User: The target is a PEP-CTERM protein-sorting domain-containing protein from Pseudomonadota.

Target sequence: MNRQLKQLFKTSLIALISTCGVSDAQAGILTFSLDYSGLAFGNSTVAKGIISIDDQLIPNPGSSFLDLSDNQIIKALTLTVSNATGGVGNGTFQMTDFDFATWDTAGDTLDFTKQLLGQWTQGGGWGTATRWDGSAGEFNLYAKTGSNAPTSSGYFTLATNNDFINGDLLKLVSFKPIAGSVQPVPLPAPLWLFGSAIGMFLTRRTCKKGN

Starting binder: MDEELLKKLQELKKELGKKMREMMQEVKKEGSKVVSEEEFKKFRKVDDKFLDVSLEIQRLRASG

The two are predicted to dock like this:
Amino acid sequence: MNRQLKQLFKTSLIALISTCGVSDAQAGILTFSLDYSGLAFGNSTVAKGIISIDDQLIPNPGSSFLDLSDNQIIKALTLTVSNATGGVGNGTFQMTDFDFATWDTAGDTLDFTKQLLGQWTQGGGWGTATRWDGSAGEFNLYAKTGSNAPTSSGYFTLATNNDFINGDLLKLVSFKPIAGSVQPVPLPAPLWLFGSAIGMFLTRRTCKKGN
Amino acid sequence: MDEELLKKLQELKKELGKKMREMMQEVKKEGSKVVSEEEFKKFRKVDDKFLDVSLEIQRLRASG
């Protein structure tokens, strides 16, 4: 009995840790899958990952840069690169491999309950602009100096191995909520800092998209 | 010539990346979790140049 119970507790504890690391069920925390593909650039490299975001703190609508060293707005990030040319830059990278991210909703409120790519914005479908100029928003990840993590080399892109000259180019092709993400219950602690913005997103000009 | 241009762009990219990190460290000193819209616009100008330089480096690599 004691060994059986210990094994059960260890298994349950490991599962809880994994769940907390991937699916953060805290209030205001939404978890998304990220998919990047080299297809648009003629290579077969892919990057797949998970990102957890505090939807109470991230500007929506709005723009900012997000510190990845302080775990405040971005709560978790893991990104795995596979099929890189010559194997260079393959690996699994953690949030600590990145310095910061840039974020811009292109003047509109994104619906975090659905795939973010292609949502209508004033600049077109978010993350789908045909130009490399940021007109349809921004989500870029910047690797630390000395890390071999992929790093942005254009809007919604990555270059593998932190190498803008020789790295494979990847395009973001999916940024969608992970099934089972729970809409967080608002908590009052940080409410005063950003509470004034919460009510206004319901009254914006929303005479477009996804009716 | 192309080699010399490529080196210049790589140096500029490093300078722009360094500047972006410095701007981020100044925000951290203030203890802010979210930068002001004005601070983000200043950062955005440097970020846009960094991305433009990064794309030009990629074009030179593809053409060489």

Expert: All structures and effects discussed here are computed predictions, not experimental measurements.

User: The first step is L6Y, in helix 1 of a binder with no reliable pose yet. What is the expected binding outcome?

Expert: Probably unchanged binding, so the starting design stays the template. Tyr6 rests against target Ile165, apparently to little benefit.

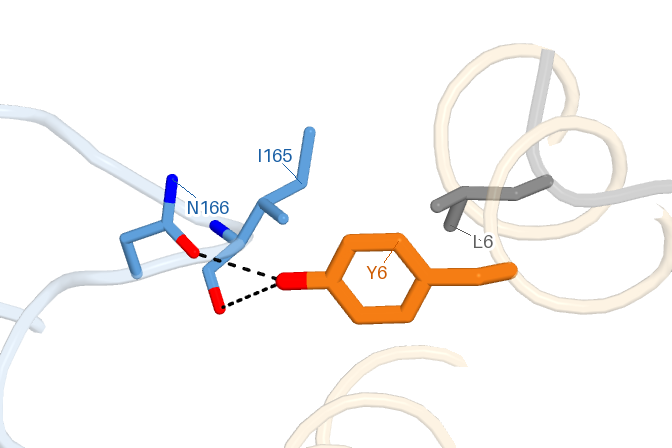
L6Y near target Ile165 and Asn166, with the old side chain gray, the new one orange and target residues blue. The close-ups each come from a single predicted structure, whose polar contacts are dashed; the text counts only contacts that most of the models share.

User: Do R21Y and K28H, both in helix 1 and without known contacts, weaken binding?

Expert: Yes, they are predicted to, and both are dropped. The pose stays uncertain, so no contact explains the decline.

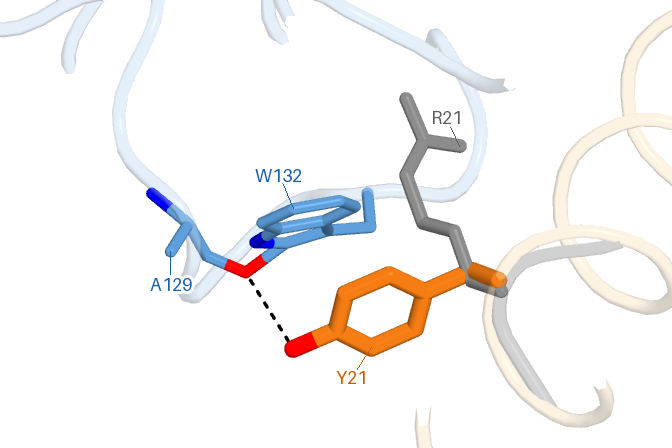
R21Y with target Ala129 and Trp132.

User: How would S32V in the loop and D48G in helix 2, also without known contacts, change the interaction?

Expert: They would likely strengthen it, and this becomes the template. A defined pose emerges, with Gly48 grazing target Trp132 and Tyr155, while Val32 finds no consistent partner. Removing a charge beside aromatic rings may help, but neither substitution is tested alone.

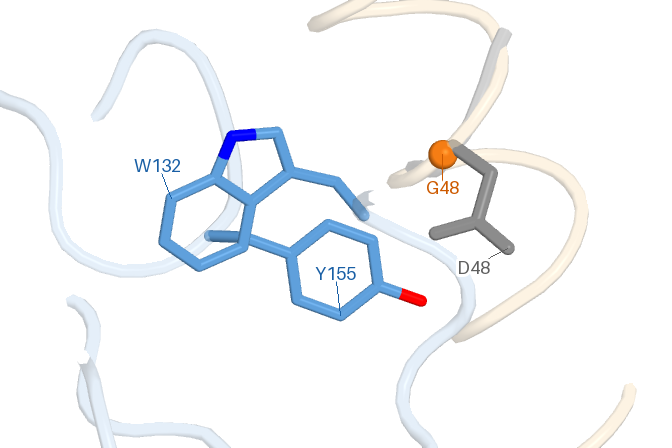
D48G beside target Trp132 and Tyr155.

User: I only have budget for improvements. Do Q10A, M24G, G48E and L55Y qualify together? Gln10 touches target Ile165, Met24 meets Phe65, Phe100 and Thr102, and Leu55 meets Phe41.

Expert: They don't; predicted binding goes down and the pose becomes unreliable. Losing methionine's packing or restoring an acid at 48 could be responsible, as could the other substitutions.

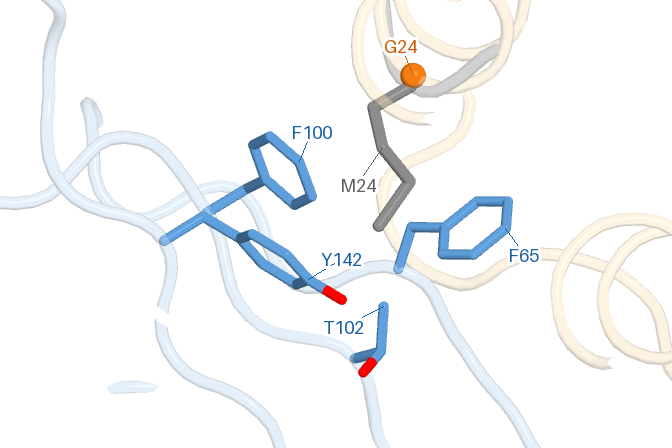
M24G near target Phe65, Phe100, Thr102 and Tyr142.

User: Do K13L, K14I, K33G and R61K make this a weaker binder? Lys13 contacts target Ser153, Phe164 and Ile165, Lys14 touches Ile165, Lys33 forms a salt bridge with Asp70, and Arg61 hydrogen-bonds to Asn166.

Expert: No, predicted binding is unchanged, and the template stays. Gly33 gives up the salt bridge and Leu13 keeps only target Phe164. Ile14 still meets Ile165, while Lys61 bonds to Asn166 and the Ile165 backbone. Gains and losses may cancel.

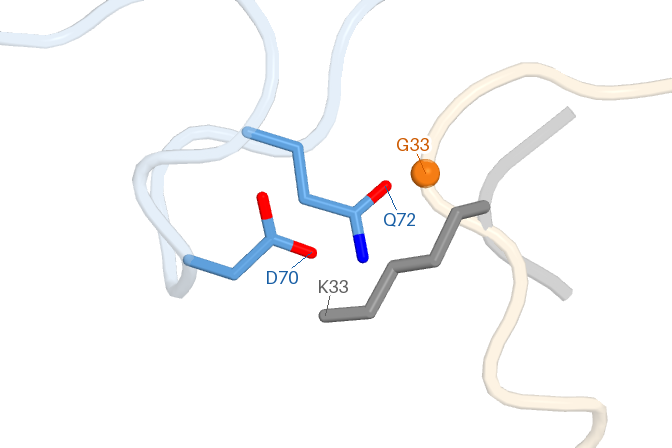
K33G near target Asp70 and Gln72.

User: Do K14D and Q58L weaken or strengthen the grip? Lys14 lies against target Ile165, and Gln58 brushes Phe41 and Leu169.

Expert: They weaken it in the prediction, leaving no dependable pose. A short acid may suit the nonpolar target Ile165 poorly, though Leu58 could also be at fault.

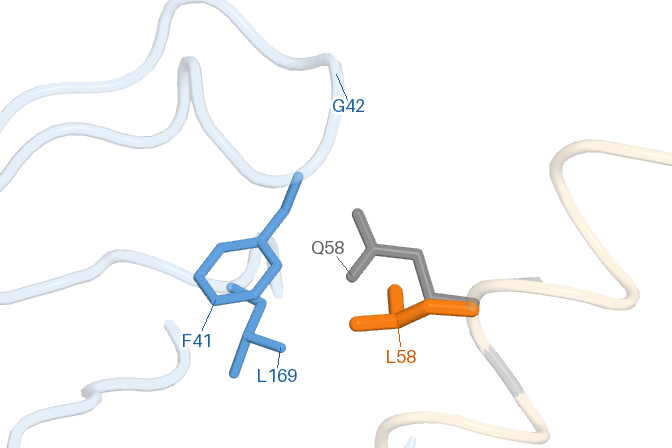
Q58L near target Phe41, Gly42 and Leu169.

User: Leu51 in helix 2 sits against target Gly154 and Tyr155. What is the expected outcome of L51F?

Expert: Probably unchanged binding, so leucine stays. The ring also reaches target Thr157, but leucine seems to cover this surface adequately.

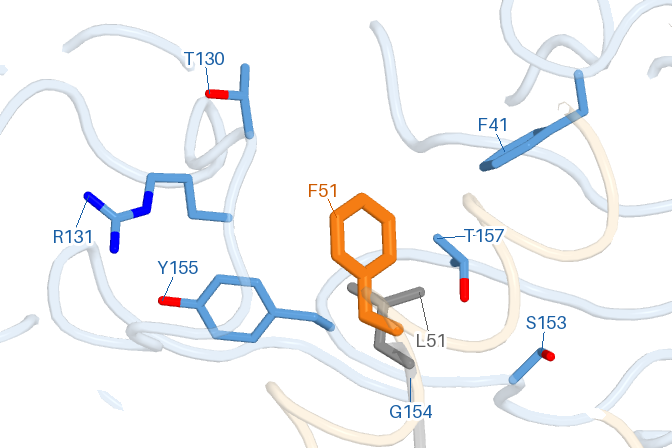
L51F beside target Gly154, Tyr155 and Thr157.

User: Asp47 hydrogen-bonds to target Asn140 and the Tyr155 backbone, but lies near the like-charged Glu138. Does D47Y weaken binding?

Expert: Yes, it is predicted to, and the pose is no longer clear. The small acid's hydrogen bonds probably outweigh the repulsion, and tyrosine may not fit.

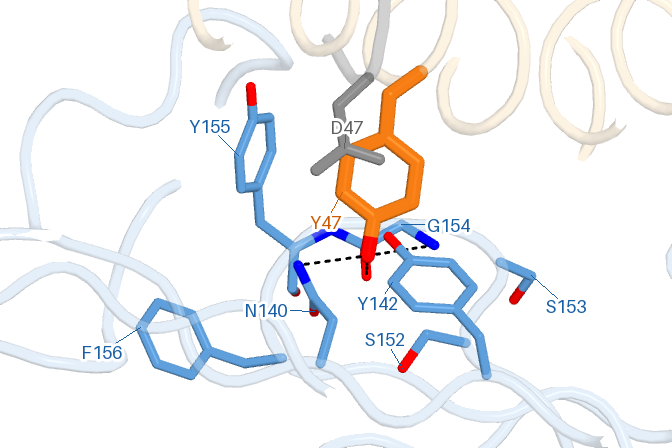
D47Y among target Asn140, Tyr142 and Tyr155.

User: Arg21 skims target Thr145 and Asn162, and Arg61 bonds to Asn166. How would R21W with R61Y change the interaction?

Expert: They would likely weaken it. No reliable pose remains. Rigid rings may be poor replacements for flexible arginines beside these polar groups, though the two effects can't be separated.

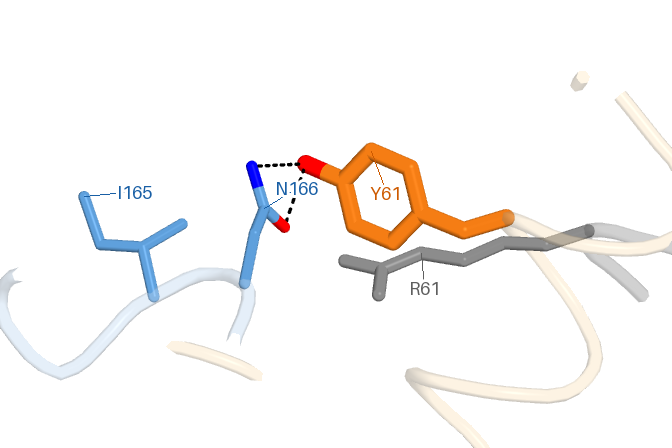
R61Y near target Ile165 and Asn166.

User: Phe50 in helix 2 presses against target Ser153 and Phe164. Does F50I qualify for my budget?

Expert: It qualifies; predicted binding goes up, and it joins the template. Ile50 keeps both partners, so the contacts don't explain the gain. A smaller hydrophobic side chain may simply fit better.

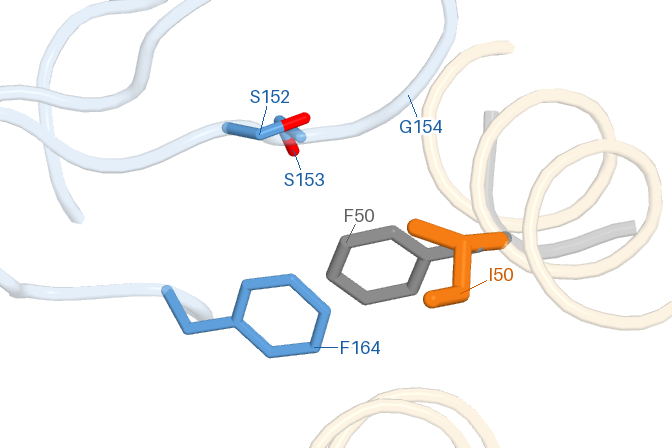
F50I beside target Ser153 and Phe164.

User: Met24 in helix 1 now lies against target Phe65 and Phe100. Does M24Q make this a weaker binder?

Expert: No, a stronger one by prediction, and it is carried forward. Gln24 packs against target Phe100 and Tyr142 and hydrogen-bonds to Asp99 and the Ala143 backbone. Binder Arg21 gains bonds to target Asn162, while Gln10 and Lys13 lose contacts. Glutamine probably suits this border between aromatic and polar surface by offering both length and an amide.

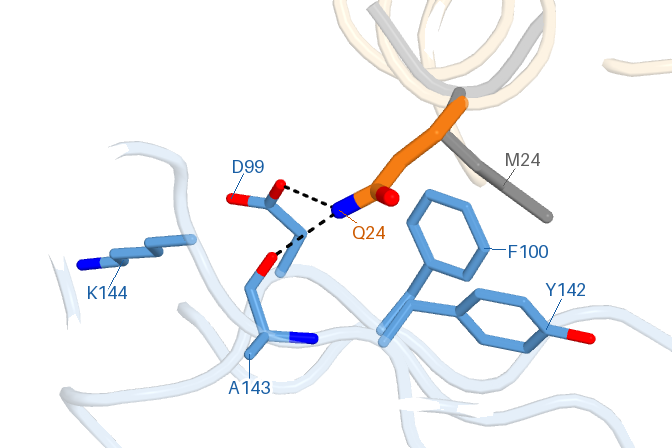
M24Q among target Asp99, Phe100, Tyr142 and Ala143.

User: Do Q25N, F43L, D47N and Q58E weaken or strengthen the grip? Gln25 bonds to target Thr145, Phe43 covers Phe65, Phe100, Thr102 and Tyr142, Asp47 bonds to Tyr142, Ser152, Gly154 and Tyr155, and Gln58 bonds to the Ala40 backbone.

Expert: They are predicted to weaken it, so none is kept. Asn25 and Glu58 lose their hydrogen bonds, and Leu43 loses target Thr102. Asn47 escapes the repulsion but drops the Tyr155 bond. These small losses may add up.

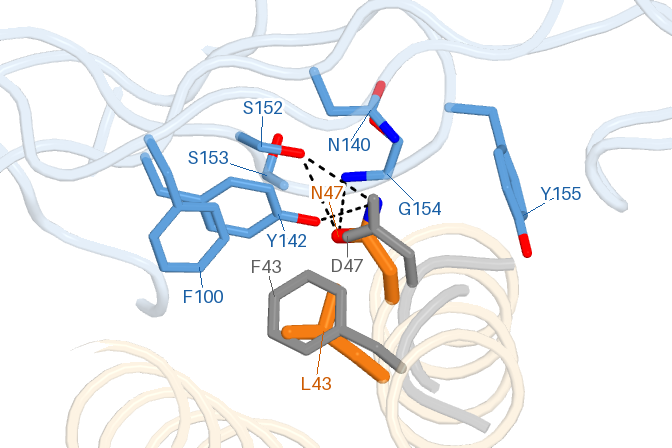
D47N and F43L near target Phe100, Asn140, Tyr142 and Tyr155.

User: Leu6 has no lasting target contact in this template. What is the expected outcome of L6Y now?

Expert: Probably greatly diminished binding, with no trustworthy pose. Contacts don't explain this, but a substitution tolerated in the poorly placed starting design evidently need not be tolerated later.

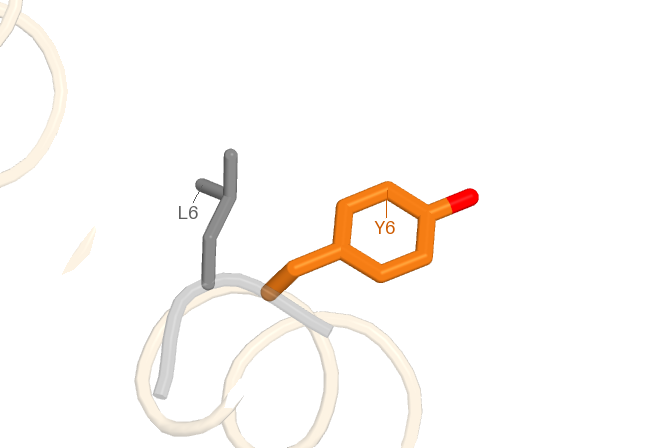
L6Y, with no target residue close enough to draw.

User: Gly17 in helix 1 just reaches target Phe164, and Arg61 currently has no steady partner. Do G17T and R61K weaken binding?

Expert: Yes, in the prediction, and both are discarded. Thr17 meets target Phe164 and Lys61 bonds to Asn166, but binder Arg21 and Gln24 lose their bonds to target Asn162 and Asp99, respectively.

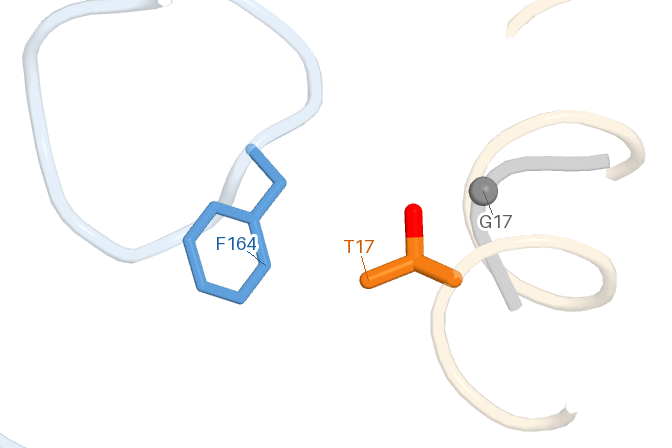
G17T beside target Phe164.

User: How would G17T alone change the interaction?

Expert: It would likely weaken it greatly. Thr17 again meets target Phe164, while binder Arg21 loses that ring and the Asn162 backbone, and Gln24 loses Asp99. Glycine probably lets helix 1 sit close, whereas threonine displaces it. Lys61 may have softened the previous step's loss.

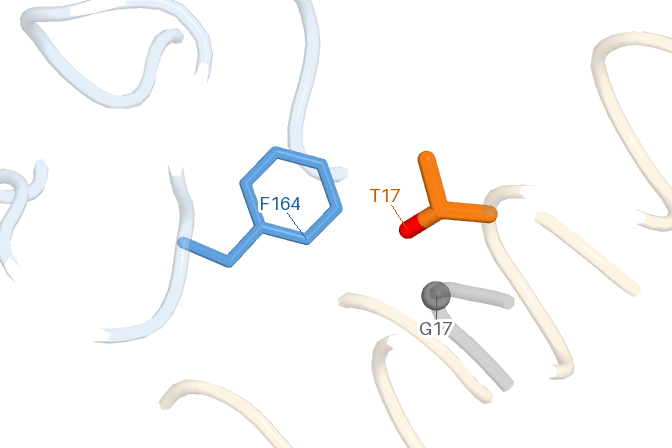
G17T, made alone, beside target Phe164.

User: Do K13L, V27I, Q58N and A62L fit my budget? Lys13 grazes target Phe164 and Leu169, Val27 meets Phe65 and Phe100, Gln58 contacts Ala40 and Phe41, and Ala62 has no regular partner.

Expert: They qualify; predicted binding goes up, and all enter the template. Leu13 packs against target Phe164 and Ile165, Ile27 keeps both rings, and Leu62 reaches Gly42. Asn58 bonds to the Phe41 backbone and touches Leu169. Binder Ser54 also gains a bond to target Ser153. Fuller nonpolar coverage plausibly helps, but no single substitution can take the credit.

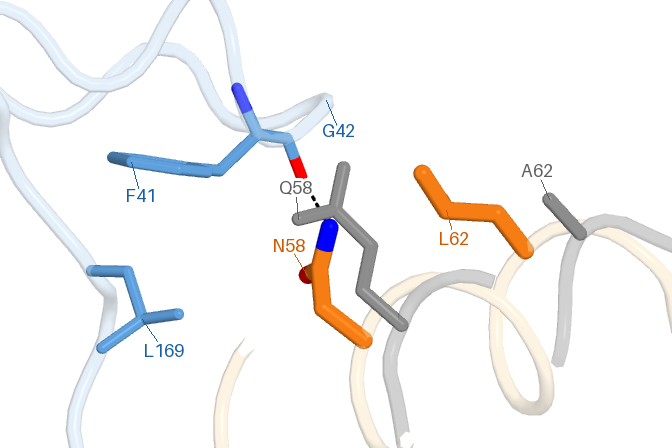
Q58N and A62L near target Phe41, Gly42 and Leu169.

User: Lys14 now only brushes target Ile165. Does K14S make this a weaker binder?

Expert: No, predicted binding is unchanged, so lysine stays. Ser14 makes the same faint contact, suggesting that this position contributes little.

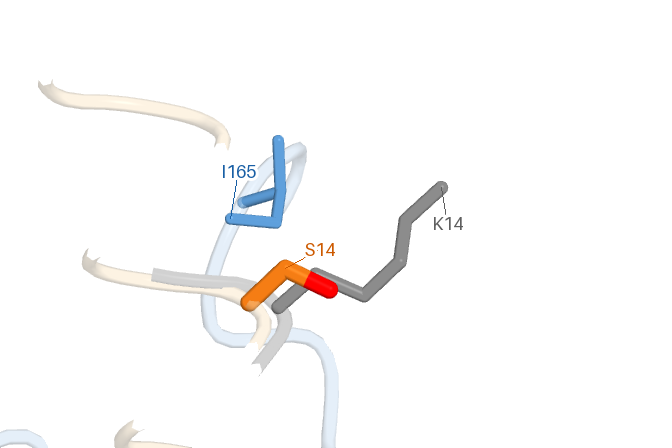
K14S near target Ile165.

User: Which design is best overall, and what does this target want?

Expert: The best carries K13L, M24Q, V27I, S32V, D48G, F50I, Q58N and A62L. It has a confident modelled interface and far better predicted binding than the start.

Final binder: MDEELLKKLQELLKELGKKMREMQQEIKKEGVKVVSEEEFKKFRKVDGKILDVSLEINRLRLSG

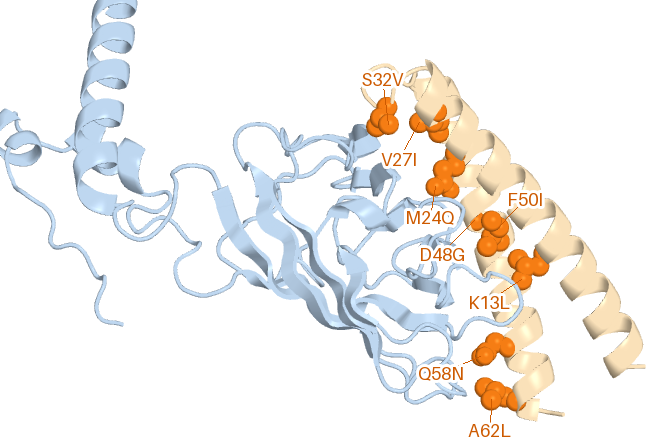
The final complex, with the target pale blue, the binder pale orange and side chains that differ from the start as orange spheres.

The predictions favor hydrophobic side chains over the target's exposed nonpolar patches. Binder Ile27, Val32, Val35, Phe40 and Phe43 gather around target Phe65, several also reaching Phe100. Binder Leu13 and Ile50 flank target Phe164, while Leu51 and Leu55 cover Trp132, Tyr155 and Phe41 between them.

Polar groups secure the edges: binder Gln24 and Lys28 pair with target Asp99, Arg21 with Asn162, Lys33 with Asp70, Arg44 with Asp104 and Glu138, Asp47 with Asn140 and Tyr142, and Asn58 with the Phe41 backbone.

The predictions also favor glycine at binder position 17 and, less certainly, at 48. They argue against tyrosine at 47, or at 6 once the pose is established. Extra bulk at 51 brings no gain, and isoleucine outperforms phenylalanine at 50, so fit appears to matter more than size.